Scientist: The target is the cobalamin biosynthesis protein CbiX from a Betaproteobacteria bacterium.

Target sequence: MNSSKALQDHQRPAIVLLAHGSKNTAWREPFDRFIADLQTDPELPVIRLAFIEHCEPLLEDVLEVLFTQKCQTIHIQPLLISGGFHLEVDVPTRLQHWRESHPEIDISLDKVLLEHALMRQAIRTIVKQQ

Starting minibinder sequence: MSKKELFKEKRELIKFMGKTFQIIGASKDFIFIVALDIIVGFLGKDYADKVMEEFNPENIDNMSYEELLEKIEEILEKEIS

A model of the two together, with the target as the first chain:
Amino acid sequence: MNSSKALQDHQRPAIVLLAHGSKNTAWREPFDRFIADLQTDPELPVIRLAFIEHCEPLLEDVLEVLFTQKCQTIHIQPLLISGGFHLEVDVPTRLQHWRESHPEIDISLDKVLLEHALMRQAIRTIVKQQ
Amino acid sequence: MSKKELFKEKRELIKFMGKTFQIIGASKDFIFIVALDIIVGFLGKDYADKVMEEFNPENIDNMSYEELLEKIEEILEKEIS
């Protein structure tokens, strides 16, 4: 990605993929490869990876970078099958706190992967095949 | 439910989800990410970290989808037994 694309992305929603982190330094490698593959599609916006905990960049680190880049709208897509405590309590609480310091930014937290219609359709297809 | 019984159940879930994503064309890296998340959610982070300690992600490109899922299973079975 070049700096020209980064400047234009503040006019579009910034996309944050949010994952579990780990203190294991190899943990992020499959995530990094996945994002690199997504970014070969020039129709996709710039996508950033953030971790809930244990390794950088944390969610708040990525949010602050996007703020300094003048992004006005941030969309967070969890890379989680189900949310549990992190998506019911932890992340929403941290987002509320961050929003209080940055009231001008529009932040949305999307549903977990299993709740998306496309994911449910894929499951239906497999079940129909037996 | 015992941890051994829970592992057997979630192993089948990981296989099912991996096959599902394979059919719709997802990359093996994405399938591995999904498996890690299932492991974290139902078995705990320690087990997911163990998979990462014993699995070299660079090998993903050289494996079939089935070989990848079998390797994850092998690592987890060692930890349960």

All structures and binding effects here are computed predictions, not measurements.

The first variant combines Ile33Leu and Leu36Val in the binder's second helix. Ile33 rests against the target's Pro30, Phe31 and Phe34, and Leu36 against its Trp27. What is the predicted net effect on binding?

Colleague: A large loss, with no reliable bound arrangement. Both side chains stay hydrophobic, so shape probably matters here, though either mutation could be responsible. The starting design remains the running best.

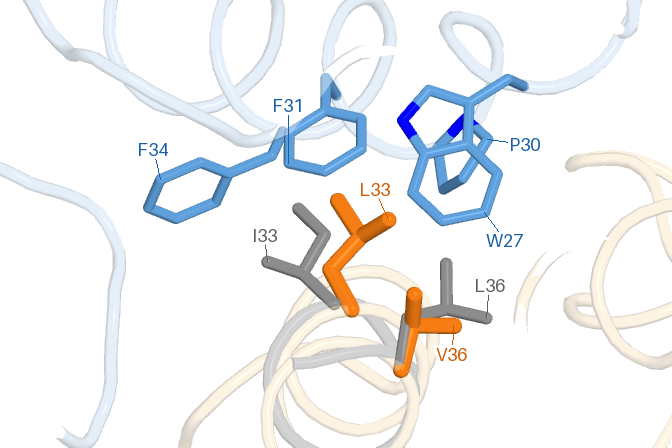
Ile33Leu and Leu36Val laid onto the earlier pose by target Trp27, Pro30, Phe31 and Phe34, with old side chains gray, new ones orange and target residues blue. Throughout, dashed lines are the polar contacts of just the one model drawn; the text goes by what most predictions agree on, which may be fewer bonds.

Scientist: Met52, in the binder's third helix, lies against the target's Ala26, Trp27 and Pro30. What's the predicted effect of Met52Asn?

Colleague: Negative, and strongly so. The binder finds no convincing placement. In this design, a short polar amide apparently cannot replace methionine's nonpolar contact.

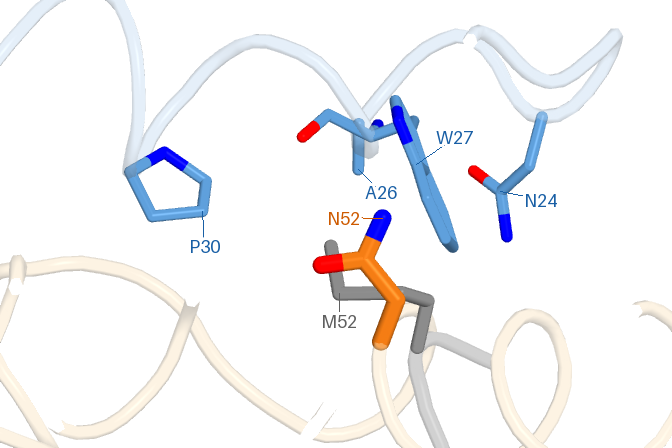
Met52Asn laid onto the earlier pose, near target Ala26, Trp27 and Pro30.

Scientist: Asp61, in the binder's fourth helix, forms a salt bridge with the target's Arg33. Which way does predicted affinity move with Asp61Leu?

Colleague: Sharply downward, leaving the pose uncertain. Leucine cannot pair with arginine's positive charge, which may explain the loss.

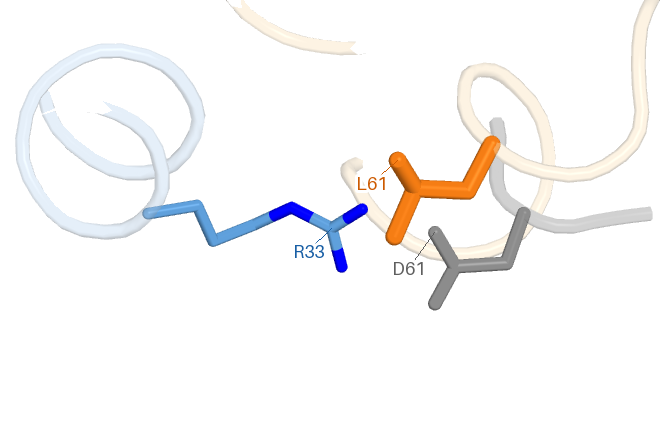
Asp61Leu laid onto the earlier pose, near target Arg33.

Scientist: Thr20, in the binder's first helix, touches the target's Ala122 and Ile126. Is the target predicted to be held more firmly with Thr20Ala?

Colleague: Yes, more firmly, and this becomes the running best. Ala20 keeps only the Ala122 contact, but the binder's Phe21, Ile23 and Ile24 now reach the target's Ile81, Thr125 and Leu118, respectively. A small, helix-friendly residue may let the whole helix settle closer.

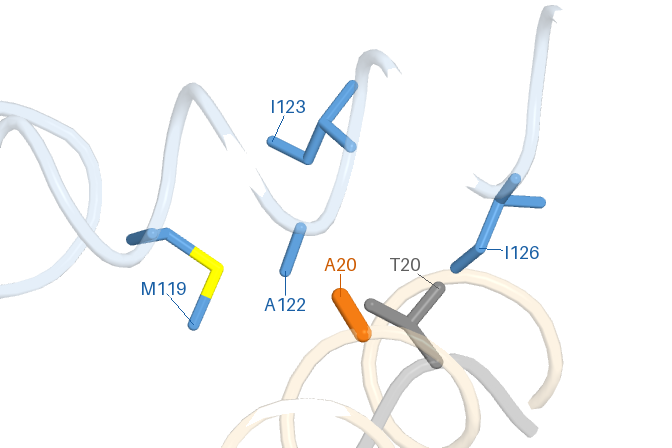
Thr20Ala near target Met119, Ala122, Ile123 and Ile126.

Scientist: With Ala20 in place, what happens to predicted binding if Met52Asn again replaces the methionine beside the target's Ala26, Trp27 and Pro30?

Colleague: It gets much weaker, again without a dependable pose. The improved first helix seems insufficient to offset losing methionine.

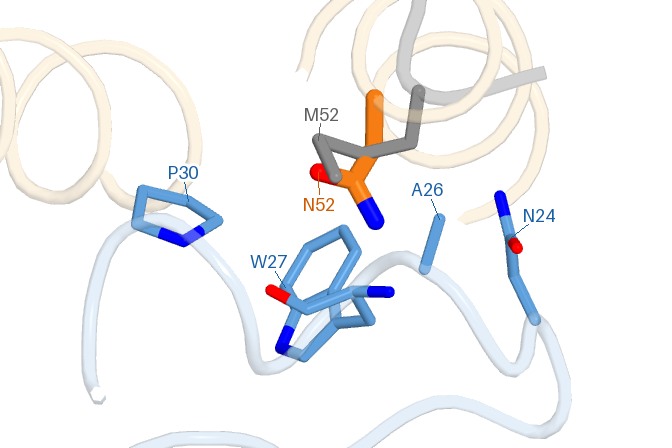
Met52Asn laid onto the Ala20 design's pose, near target Ala26, Trp27 and Pro30.

Scientist: The binder's Val40, in the second helix, only grazes the target's His20 and Trp27. What is the computed net effect of Val40Gln?

Colleague: A net loss, and the binder's placement becomes doubtful. Valine's slight contacts don't explain that, though a longer polar side chain may fit poorly here.

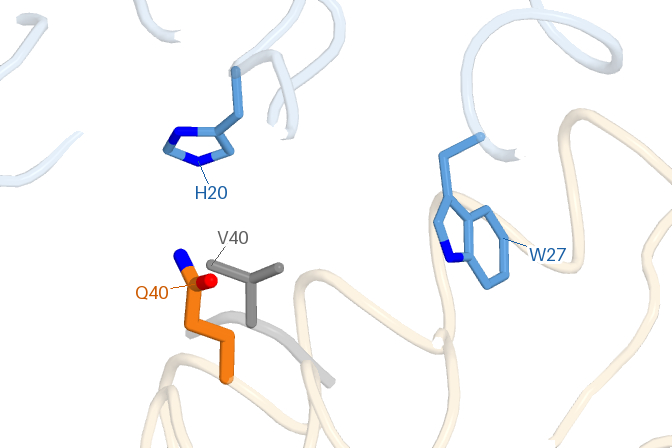
Val40Gln near target His20 and Trp27.

Scientist: In the same binder helix, Ile38 just brushes the target's Ile81. How is Ile38Met expected to affect binding?

Colleague: Neutral. Methionine makes fuller contact with Ile81, while the binder's Pro57 loses touch with the target's Glu29. The extra reach brings no evident benefit, so Ile38 stays.

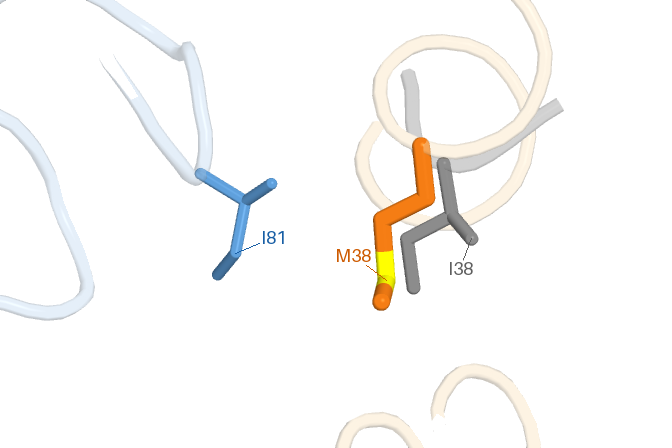
Ile38Met beside target Ile81.

Scientist: The next variant combines Phe32Leu, Ile33Leu, Asp49Glu and Glu53Asp. The binder's Phe32 touches the target's Pro30, and Ile33 its Pro30, Phe31 and Phe34. In the third helix, Asp49 hydrogen-bonds to the target's Ser22, and Glu53 skims its Asn24. Where does predicted affinity go?

Colleague: Far downward, with no trustworthy pose. Ile33Leu appears in both this variant and the first, which makes it a suspect, but it is never tested alone.

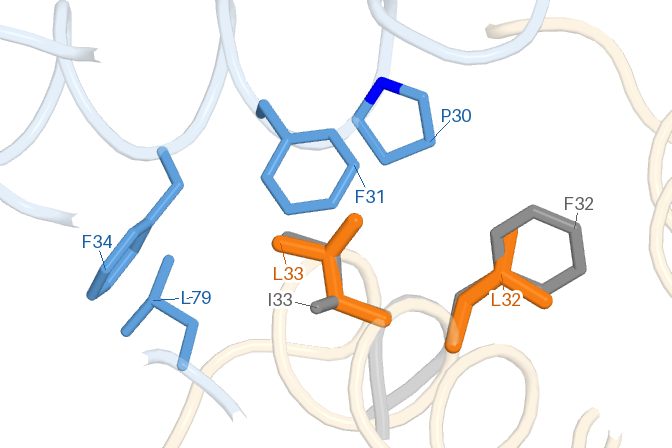
Ile33Leu and Phe32Leu near target Pro30, Phe31, Phe34 and Leu79.

Scientist: Now take Ile23Leu, Ile24Leu, Phe32Leu and Asp49Glu. In the binder's first helix, Ile23 meets the target's Thr125 and Ile126, and Ile24 its Leu118 and Ala122. Phe32 and Asp49 still contact the target's Pro30 and Ser22. Is the modelled grip firmer than the running best's?

Colleague: Yes, firmer, and all four carry forward. The leucines keep their predecessors' partners. Glu49 retains the hydrogen bond and also lies against the target's Ser22 and Trp27, while the binder's Glu53 gains a hydrogen bond to the target's Asn24. Glutamate's extra length may help, but no mutation earns sole credit. Tolerance of Phe32Leu and Asp49Glu here points to Ile33Leu or Glu53Asp in the previous loss.

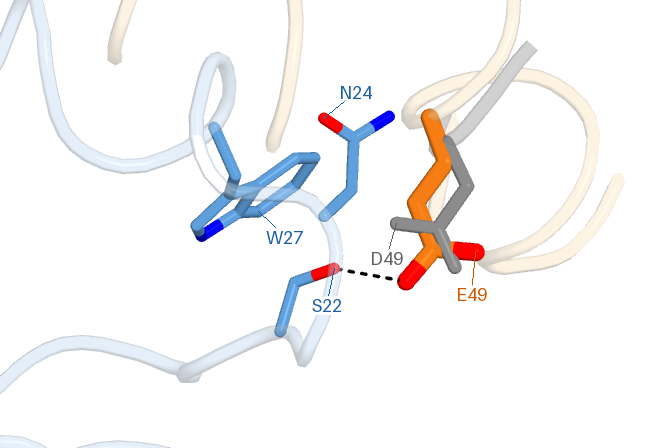
Asp49Glu near target Ser22, Asn24 and Trp27.

Scientist: Phe7, in the binder's first helix, has no lasting contact with the target. What happens to predicted binding with Phe7Tyr?

Colleague: It's roughly unchanged. Tyrosine also stays clear of the target, so its hydroxyl presumably has nothing to offer the interface. Phe7 is kept.

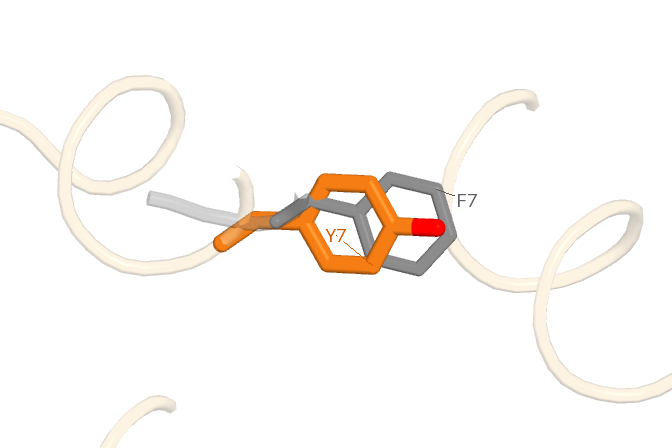
Phe7Tyr, with no target residue close enough to draw.

Scientist: The binder's Lys45, in the third helix, hydrogen-bonds to the backbone of the target's Gly21, touches its Ser22 and forms a salt bridge with the target's own Glu53. What is the predicted net effect of Lys45Leu?

Colleague: A net gain, making a new running best. Leucine gives up both polar interactions and sits against the target's Ser22 and Trp27. The binder's Ile33 and Ile38 also pick up the target's Leu79 and Ile81, respectively. Covering tryptophan's ring is probably worth more than polar pairings that compete with water.

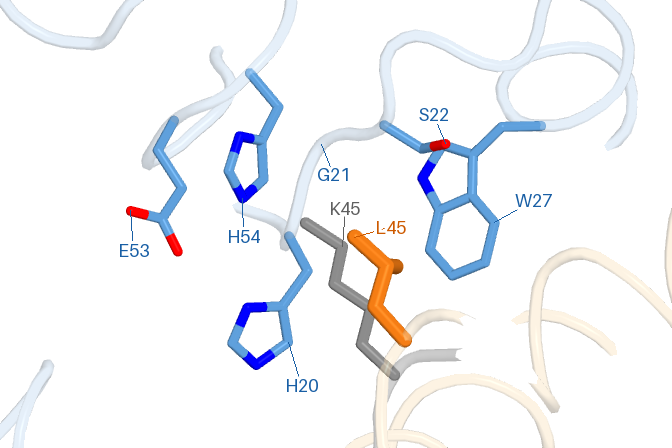
Lys45Leu near target Gly21, Ser22, Trp27 and Glu53.

Scientist: Ile31, in the binder's second helix, makes no consistent target contact. What's the computed effect of Ile31Thr?

Colleague: Negative. Threonine doesn't engage the target either. The binder's Asp29 gains the target's Pro30, but Ala20 and Phe21 lose its Met119 and Leu113, respectively. Isoleucine may support the binder's helices from within, so it stays.

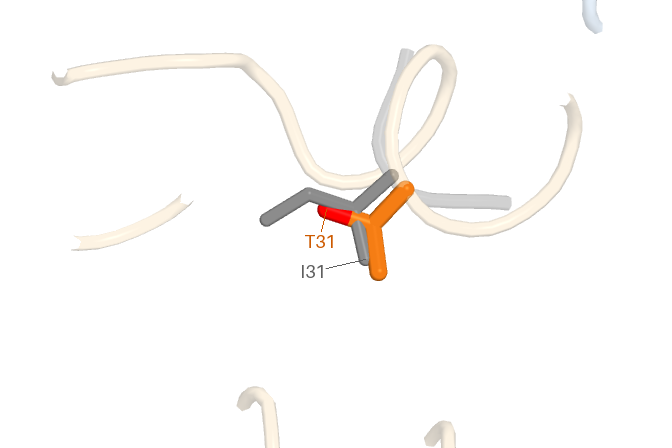
Ile31Thr, with no target residue near enough to show.

Scientist: The binder's Val40 now rests against the target's His20. Which direction does predicted affinity take with Val40Gln in this background?

Colleague: Downward. Glutamine keeps that contact and adds a hydrogen bond to His20, and the binder's Pro57 reaches the target's Arg33, but Ile33 loses the target's Leu79. The bond may not repay the cost of drawing an amide out of water and disturbing nearby packing.

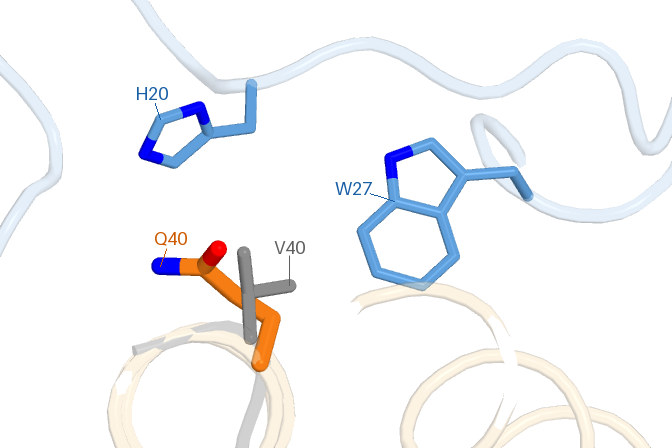
Val40Gln beside target His20 and Trp27.

Scientist: In the binder's second helix, Phe30 touches the target's Phe34 and Leu113, and Leu36 its Trp27. Are Phe30Ala and Leu36Ile together predicted to hold the target more firmly?

Colleague: No, about as firmly, so neither is kept. Ala30 retains only Phe34, and Ile36 stays on Trp27. The binder also loses its Ala20 and Ile33 contacts with the target's Met119 and Leu79, while gaining contacts on Pro30 and Arg33. The ring at binder position 30 seems dispensable, unless Ile36 compensates.

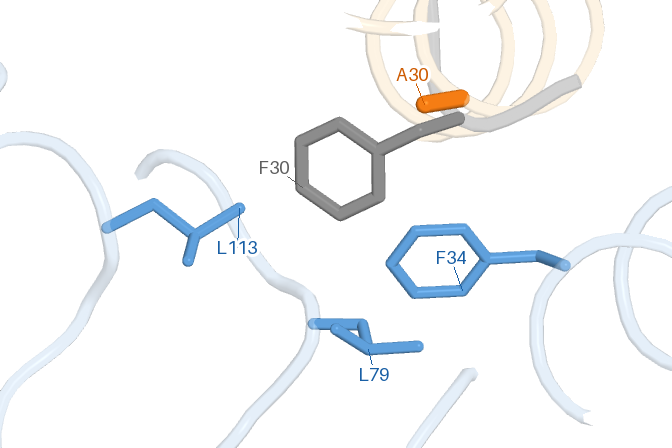
Phe30Ala near target Phe34, Leu79 and Leu113.

Scientist: Pro57, in the binder's fourth helix, touches the target's Glu29. What happens to modelled binding with Pro57Ala?

Colleague: Nothing really. Alanine touches the target's Arg33 instead, apparently trading one modest contact for another. Pro57 remains.

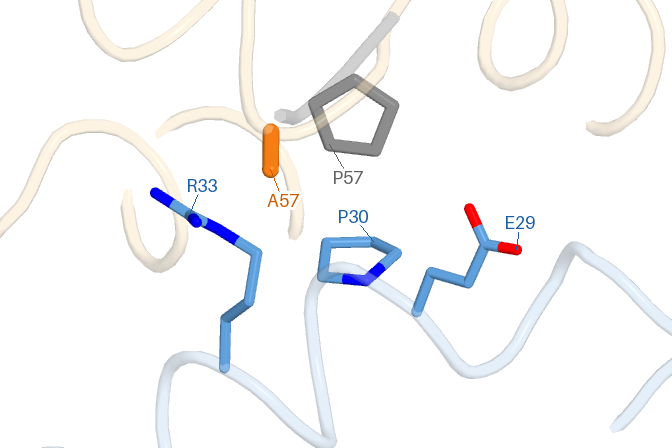
Pro57Ala near target Glu29, Pro30 and Arg33.

Scientist: Ser27, in a binder loop, lightly touches the target's Phe34, and Asp61 pairs with its Arg33. What is the predicted net effect of Ser27Thr with Asp61His?

Colleague: A net loss. Neither new residue holds a target contact. The binder's Lys19 gains the target's Ile126, while Pro57 loses its Glu29. Losing the salt bridge is a plausible cause, consistent with Asp61Leu, but Ser27Thr could contribute.

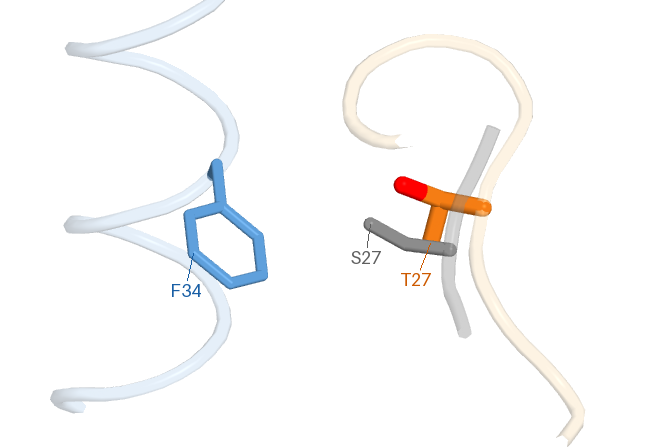
Ser27Thr near target Phe34.

Scientist: The binder's Ile33 now nestles among the target's Pro30, Phe31, Phe34 and Leu79, while Ile60, in the fourth helix, hardly reaches its Arg33. What's the expected effect of Ile33His with Ile60Phe?

Colleague: Negative, severely so, and no credible pose emerges. A polar ring probably suits that hydrophobic patch badly, although the bulkier Phe60 may share the blame.

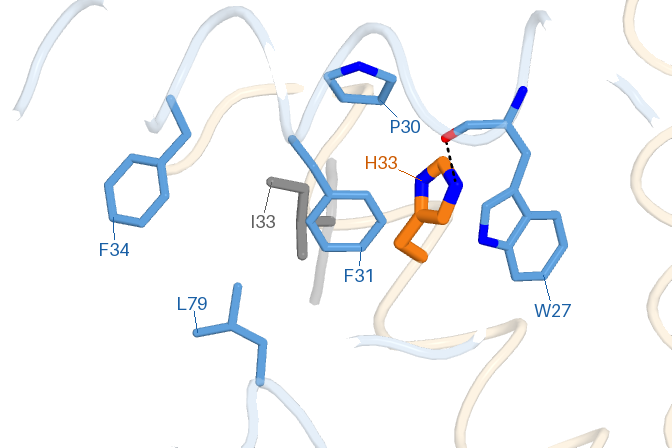
Ile33His near target Pro30, Phe31, Phe34 and Leu79.

Scientist: The binder's Met52 still lies against the target's Ala26, Trp27 and Pro30, and its Phe55, in a loop, has no stable target contact. Which way does predicted affinity move with Met52Asn plus Phe55Met?

Colleague: Upward, and both are kept. Asn52 hydrogen-bonds to the backbone of the target's Ala26 and Trp27 and still touches Trp27 and Pro30. Met55 stays off the target, and the binder's Pro57 shifts from the target's Glu29 to Arg33. Since Met52Asn alone was strongly unfavorable earlier, Met55 or the intervening mutations may now position the amide to make those bonds. These variants can't separate the possibilities.

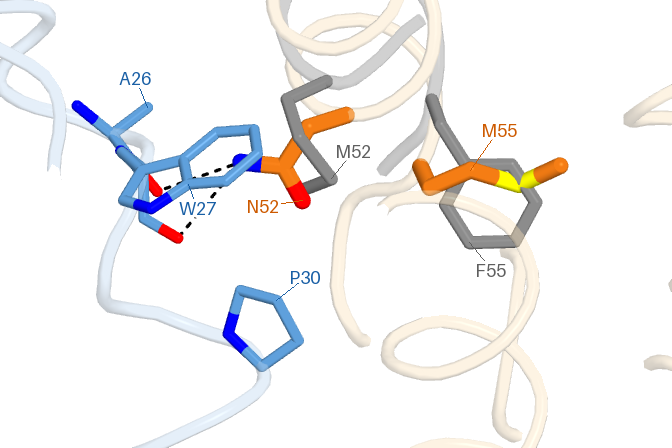
Met52Asn and Phe55Met, with target Ala26, Trp27 and Pro30.

Scientist: Which design is best overall?

Colleague: That last variant, with a confidently modelled interface and predicted binding far better than the start's. It carries Thr20Ala, Ile23Leu, Ile24Leu, Phe32Leu, Lys45Leu, Asp49Glu, Met52Asn and Phe55Met.

Final sequence: MSKKELFKEKRELIKFMGKAFQLLGASKDFILIVALDIIVGFLGLDYAEKVNEEMNPENIDNMSYEELLEKIEEILEKEIS

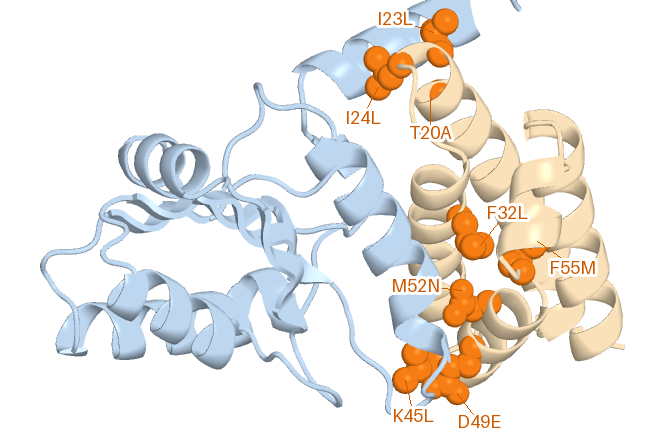
The final complex, with the target pale blue, the binder pale orange and side chains that differ from the start as orange spheres.

Scientist: What does this target want from a binder?

Colleague: The predictions favor broad hydrophobic coverage. The binder's first helix lays Phe16, Phe21, Leu23 and Leu24 along the target's stretch from Leu113 to Ile126, with a small alanine at position 20. Binder Ile33 fills the patch formed by the target's Pro30, Phe31, Phe34 and Leu79, and nonpolar side chains at binder positions 36 and 45 cover the target's Trp27.

They also favor well-placed polar groups. The binder's Asp37 bonds to the target's Ile81 backbone, Glu49 and Glu53 to its Ser22 and Asn24, and Asp29 pairs with its Arg33. Asp61 looks worth keeping, although its salt bridge isn't evident in the final model. Asn52 is favored only in the final setting, alongside Met55.

They disfavor threonine at binder position 31 and glutamine at 40, and every variant replacing Ile33 or Asp61 fares worse. The replacements tried at binder positions 7, 30, 38 and 57 make little predicted difference.